Q: The target is a helix-turn-helix transcriptional regulator from an unclassified Methylobacterium, possibly a single domain of it: MITPAQCRAARALLDWSREQLATAARIGLRTLVDFERGARDPHHATLEAIERALGEAGVTTDLSKGNGLGVRLIGVDPALQEHVE

The starting binder is a nanobody, numbered sequentially along its chain: QVKLEESGGGLVQAGRSLRLSCAASEHTDSILNMGWFRQAPGKERESVAVIVLSNGRTSYADSVKGRFTISRDNAKKTLYLQMNSLKPEDTAVYYCAAFTDDTYKWDSWGQGTQVTVSS

Backbone model:
Amino acid sequence: MITPAQCRAARALLDWSREQLATAARIGLRTLVDFERGARDPHHATLEAIERALGEAGVTTDLSKGNGLGVRLIGVDPALQEHVE
Amino acid sequence: QVKLEESGGGLVQAGRSLRLSCAASEHTDSILNMGWFRQAPGKERESVAVIVLSNGRTSYADSVKGRFTISRDNAKKTLYLQMNSLKPEDTAVYYCAAFTDDTYKWDSWGQGTQVTVSS
Repeated sequence: MITPAQCRAARALLDWSREQLATAARIGLRTLVDFERGARDPHHATLEAIERALGEAGVTTDLSKGNGLGVRLIGVDPALQEHVE
Repeated sequence: QVKLEESGGGLVQAGRSLRLSCAASEHTDSILNMGWFRQAPGKERESVAVIVLSNGRTSYADSVKGRFTISRDNAKKTLYLQMNSLKPEDTAVYYCAAFTDDTYKWDSWGQGTQVTVSS
């Protein structure tokens, strides 16, 4: 699951504010701020929402493809994640 | 709604180059990222290259790194894909797409342009 440091790095790759990531992930801004500060572990669903939003925008935290704990910008196949907003 | 129009596709011999263009219009202030995607017959659509508009960072599929370059013109109205050293495996319909802050999804797509690479 994504770490606070990976989340900050991912936002930097996308040039996103915390507000933008919170909107994309459909979570509260306070929730994201607390997560990035390294507060108590968030709900599993919160981590999934953050990873989904970053993945949709093209950022992966797949550690099997990088040295250590990193993030990388990739494309996303929207056909695998269907639902209308 | 962002309007996207691709051009520049065609038939080309392996080893040669081709340059795709994508003109963006209407509601372009909402665009966060732009990208090129492709779909070969019988395969799922895949990303080829992405550019983050605000900072110019780019990413490429491993299969095209060193051969393809994504870029924009100075007016930021046109997205390009320079495709060098083309291979038969690059044969696909290529799509321009935009990721917007309206939806935080790739919600705007061109009609696609066919690229066919003959050996």

Where do they meet?

A: The structures and binding outcomes here are all computed predictions, not measurements. The binder's CDR2 lies along the target's Leu13, Leu14, Asp15 and Leu73. CDR1 and CDR3 gather around the target's Trp16, with CDR3 also reaching Gln20, Thr23, Ala24, Glu56 and Ala57.

Q: What does the mutation D101S do?

A: It ranks higher than the start and becomes the running best. Neither Asp nor Ser at this CDR3 position holds a steady contact with the target, so the contacts leave the gain unexplained.

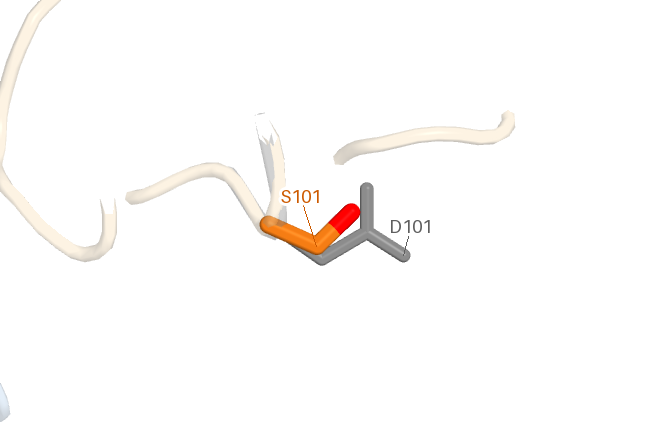
D101S, with no target residue near enough to draw; close-ups show old side chains in gray, new ones in orange and target residues in blue. Each close-up shows one of several predicted models, with close polar atoms joined by dashes; the discussion ignores those that don't recur across predictions.

Q: And S59L?

A: Predicted binding is far weaker. Ser59 in CDR2 rests against the target's Leu73 and hydrogen-bonds to its backbone, whereas the variant has no reliable placement. Leucine lacks the hydroxyl and may be too bulky here.

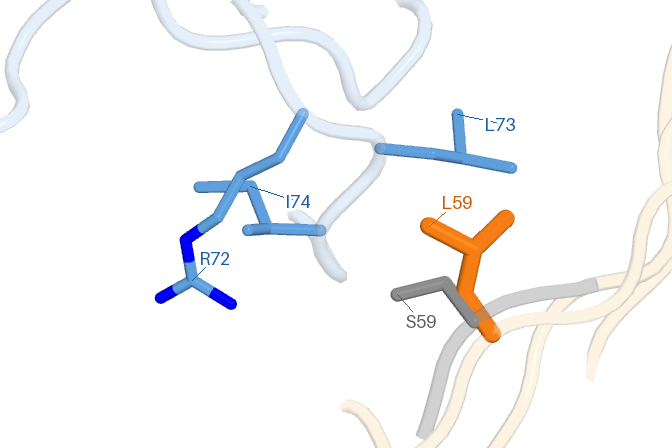
S59L overlaid near the target's Arg72, Leu73 and Ile74.

Q: How does L32F+F99L+W106T fare?

A: It ranks far lower, and its binding arrangement is uncertain. Leu32 in CDR1 and Phe99 in CDR3 normally flank the target's Trp16, while the binder's Trp106 hydrogen-bonds to the backbone of Glu56. Reshaping that cluster probably spoils the fit, though no single mutation can be blamed.

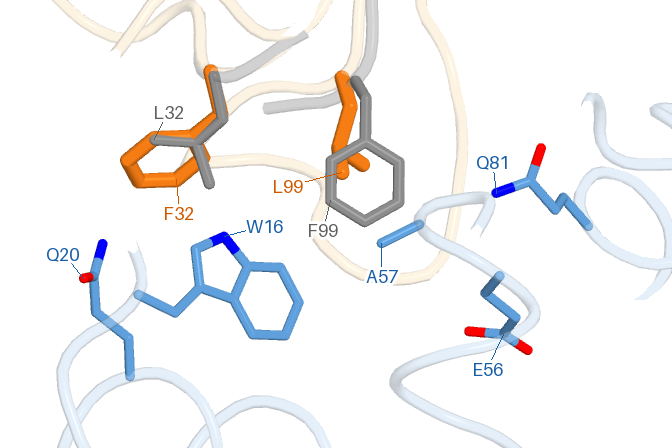
F99L and L32F overlaid near the target's Trp16, Glu56 and Ala57.

Q: What about Y104F+K105R+W106Y in CDR3?

A: Predicted binding is about the same, so the running best stays. Phe104 covers the target's Trp16, Gln20, Thr23 and Ala24 as tyrosine does, suggesting the hydroxyl is dispensable. Lys105 sits near the target's like-charged Arg26, whereas Arg105 forms a salt bridge with Glu56. Tyr106 loses tryptophan's backbone hydrogen bond and only grazes the target's Glu56 and Val76. Gain and loss may cancel.

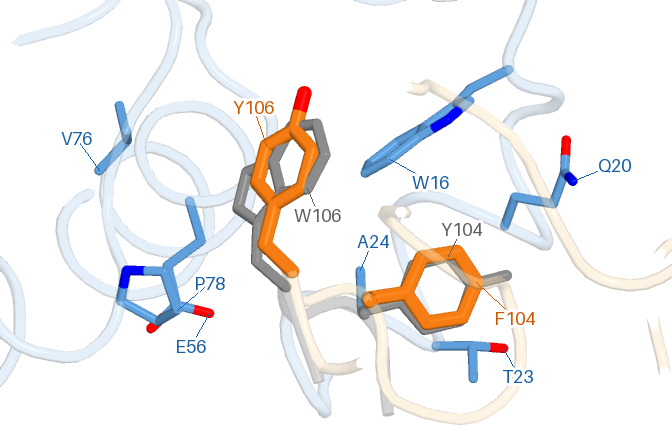
Y104F and W106Y with the target's Trp16, Gln20, Thr23, Ala24 and Glu56.

Q: And Y104M alone?

A: It ranks about level and is not kept. Methionine covers the same patch, so an aromatic ring seems optional. The binder does shift, however, losing Leu32's contact with the target's Trp16, framework Ser47's packing against Gly75, and Ser59's hydrogen bond to Leu73.

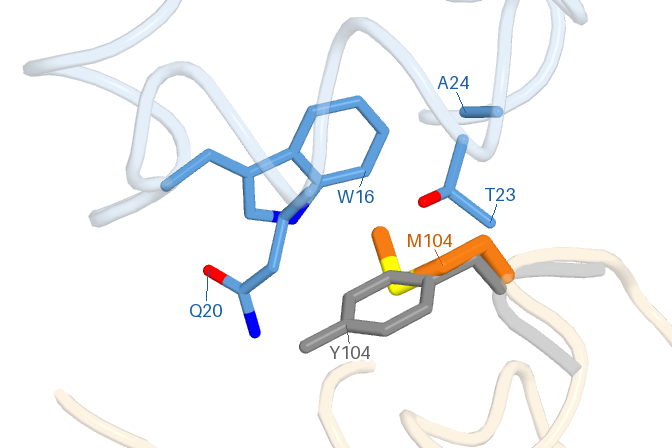
Y104M, with the old binder superimposed, beside the target's Trp16, Gln20, Thr23 and Ala24.

Q: What comes of S59V+F99L+W106H?

A: It is predicted to weaken binding greatly, and no dependable complex emerges. The step removes the serine hydroxyl beside the target's Leu73, the phenyl ring against Trp16, and the indole that bonds to Glu56. Any of these could matter.

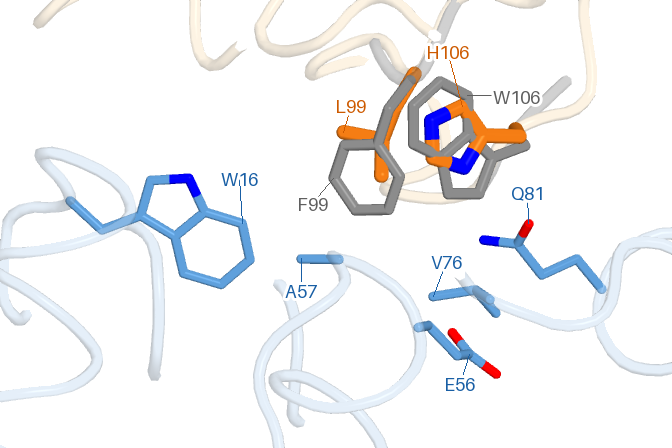
F99L and W106H overlaid near the target's Trp16, Glu56 and Ala57.

Q: How about N33Q+D102R+K105R?

A: Predicted binding is far stronger, and this becomes the running best, retaining D101S. Gln33 in CDR1 keeps asparagine's hydrogen bond to the backbone of the target's Ala57. Position 102 in CDR3 has no steady contact before or after. Arg105 gains a salt bridge with the target's Glu56, though it remains near Arg26. The bridge plausibly helps, but it also appears in Y104F+K105R+W106Y without a net gain, so the credit stays with the combination.

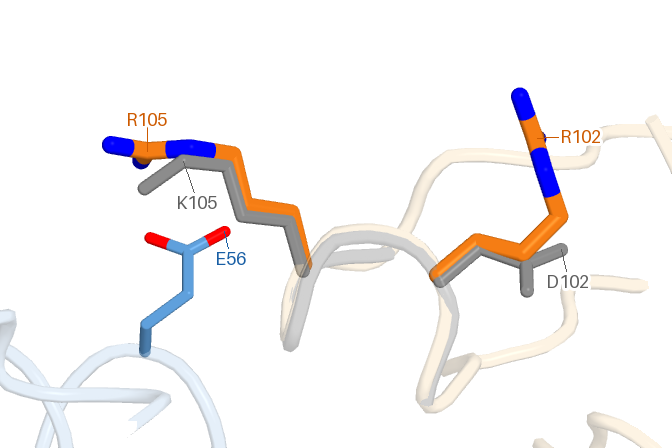
K105R and D102R, with the old binder superimposed, and the target's Glu56.

Q: What does R57P do?

A: It ranks far below the new running best. The binder's Arg57 in CDR2 lies against the target's Leu13, while proline only brushes Leu13 and Leu73. The lost packing probably costs something, and proline may also strain the backbone.

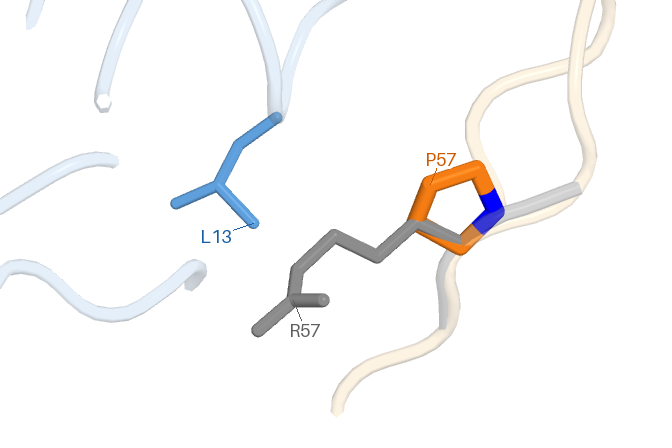
R57P, with the old binder superimposed, beside the target's Leu13.

Q: And S54Y+F99W+R105K?

A: Predicted binding is much weaker, with no trustworthy pose. Ser54 in CDR2 normally nestles against the target's Asp15 and hydrogen-bonds to it. Tyrosine there, or tryptophan at 99, could crowd the interface, and the step also gives up the arginine that pairs with Glu56.

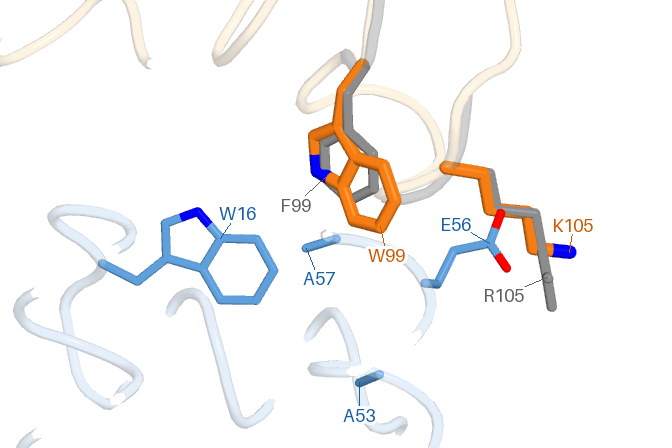
F99W and R105K overlaid near the target's Trp16, Glu56 and Ala57.

Q: Where does Q33H+V52I+Y104F land?

A: It ranks about the same, leaving the running best in place. His33 trades the bond to the target's Ala57 for contact with Leu14 and Trp16, including a hydrogen bond to Trp16. Ile52 in CDR2 keeps valine's contact with Leu14 and adds Leu73, while Phe104 holds tyrosine's patch.

The binder also shifts. Its Arg57 gains hydrogen bonds to the backbone of the target's Ala12 and Leu13, but its Leu32 leaves Trp16, Ser54 stops packing against Asp15, and Asn55 loses its bond to Leu13. The exchange appears roughly even.

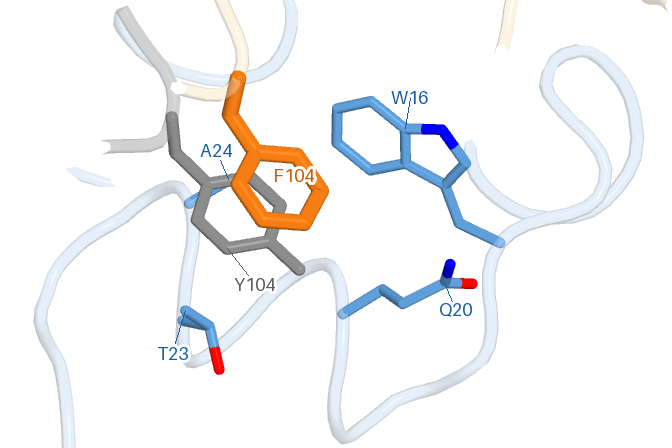
Y104F with the target's Trp16, Gln20, Thr23 and Ala24.

Q: What about S59W?

A: It is predicted to weaken binding sharply, and the binder cannot be placed with confidence. In the running best, Ser59 touches the target's Leu73 without the earlier hydrogen bond. Together with S59L, this suggests that space is the main constraint.

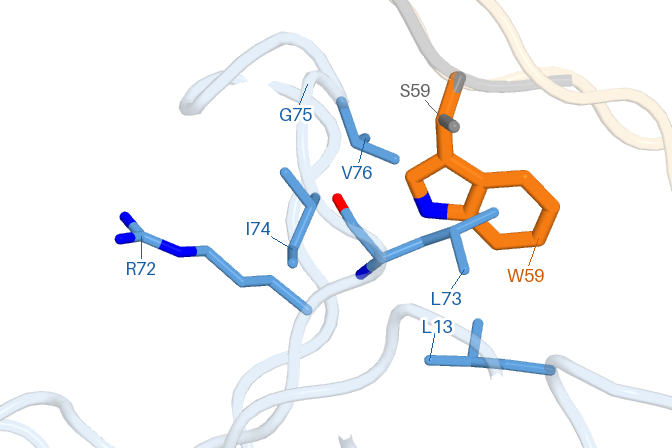
S59W overlaid near the target's Leu13, Leu73, Ile74 and Gly75.

Q: And Q33H+F99M+Y104L?

A: It ranks much lower, with its docking unresolved. His33 and a non-aromatic residue at 104 are each tolerated in other steps, so suspicion falls on losing Phe99's ring against the target's Trp16, Glu56 and Ala57. Leucine at 104 is never tested alone, though.

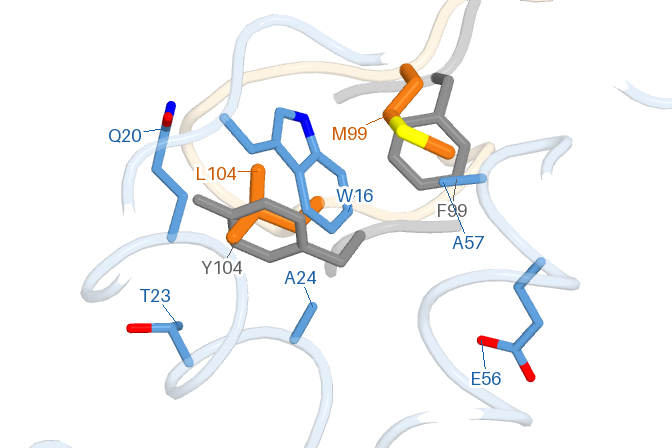
Y104L and F99M with the target's Trp16, Gln20, Glu56 and Ala57.

Q: How does Q33E+R57F+F99M do?

A: Predicted binding is far weaker, and no clear pose forms. Besides replacing Phe99, the step puts a negative charge where Gln33 bonds to the target's Ala57 backbone, and a rigid ring where the binder's Arg57 meets Leu13. Their effects cannot be separated.

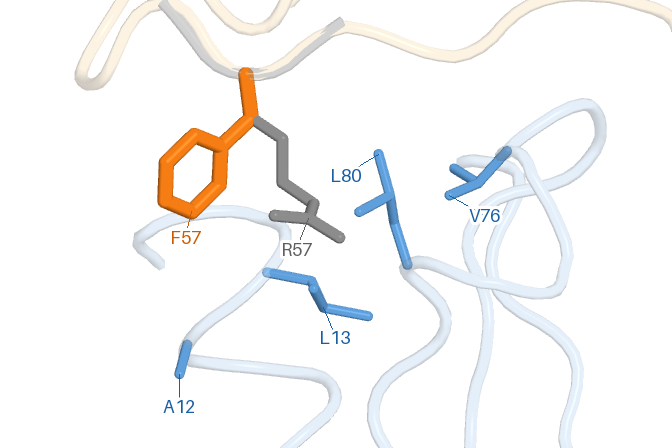
R57F overlaid near the target's Ala12, Leu13, Val76 and Leu80.

Q: What about R57A?

A: It ranks lower, a smaller drop than with proline. Alanine likewise only skims the target's Leu13 and Leu73, supporting the idea that arginine's long side chain supplies useful packing against Leu13.

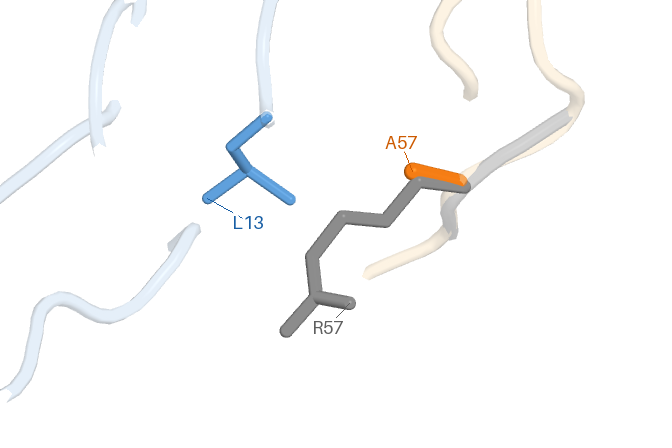
R57A, with the old binder superimposed, beside the target's Leu13.

Q: And R105P?

A: This mutation is predicted to weaken binding greatly, leaving the complex ill-defined. Proline cannot form arginine's salt bridge with the target's Glu56, and it may also distort CDR3 between Tyr104 and Trp106.

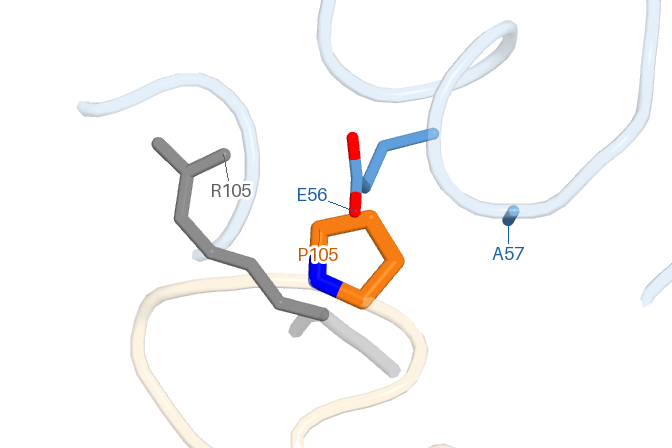
R105P overlaid near the target's Glu56 and Ala57.

Q: What does N55D do?

A: It ranks far lower, without a convincing placement. Asn55 in CDR2 hydrogen-bonds to the backbone of the target's Leu13. Aspartate has a similar shape but lacks the amide donor and brings negative charge near the target's Asp15. Either could explain the drop.

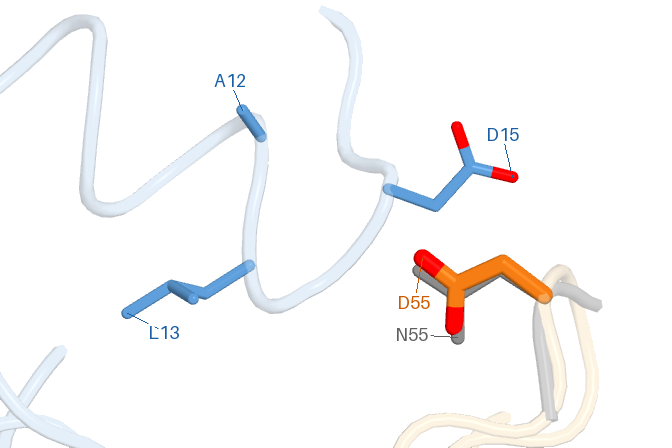
N55D overlaid near the target's Ala12, Leu13 and Asp15.

Q: And R57Y+F99L+R105S?

A: Predicted binding is much weaker, and the pose is unreliable. The step replaces the binder's side chains against the target's Leu13 and Trp16 and removes the charge that pairs with Glu56, so the cause may be shared.

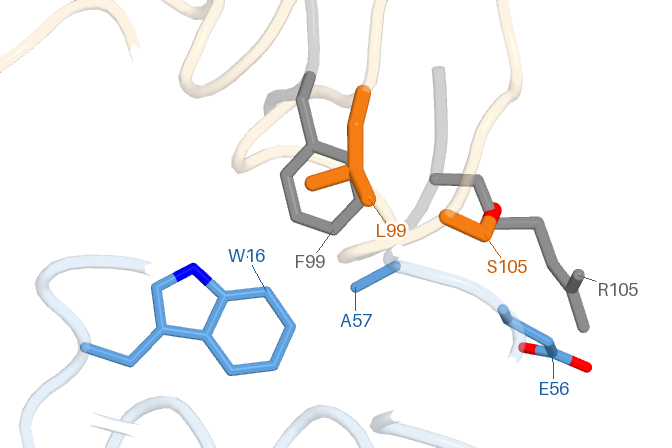
F99L and R105S with the target's Trp16, Glu56 and Ala57.

Q: Which design is best overall?

A: The one carrying N33Q+D101S+D102R+K105R. It ranks far higher than the start and has a confidently predicted interface: QVKLEESGGGLVQAGRSLRLSCAASEHTDSILQMGWFRQAPGKERESVAVIVLSNGRTSYADSVKGRFTISRDNAKKTLYLQMNSLKPEDTAVYYCAAFTSRTYRWDSWGQGTQVTVSS

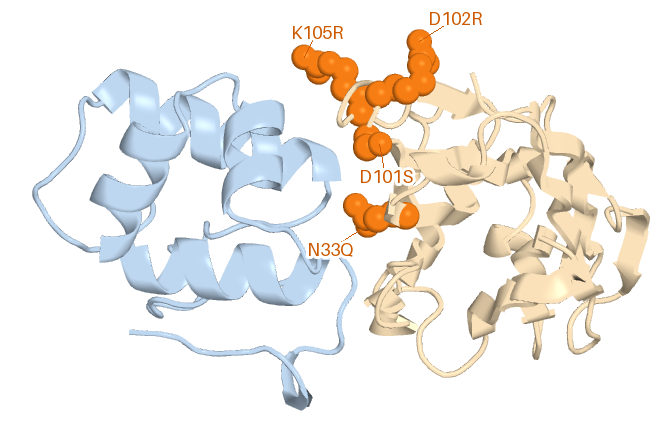
The final complex, with the target pale blue, the binder pale orange and side chains that differ from the start as orange spheres.

Q: What does this target want from a binder?

A: The predictions favor hydrophobic cover for the target's Trp16, supplied by the binder's Leu32, Phe99 and Tyr104. Position 104 accepts Phe or Met. Every step replacing Phe99 ranks far lower, although always alongside other mutations.

At the target's Glu56 and Ala57, they favor Arg105 for a salt bridge, with Gln33 and Trp106 bonding to the backbone. Off the contact surface, they favor Ser over Asp at 101, while Arg102 is supported only in combination.

Along CDR2, they favor Val or Ile at 52 against the target's Leu14, a small polar Ser54 at Asp15, a neutral Asn55 and a long Arg57 at Leu13, and a small Ser59 beside Leu73. They argue against bulk at 59, negative charge at 55, a short side chain at 57, and proline at 57 or 105.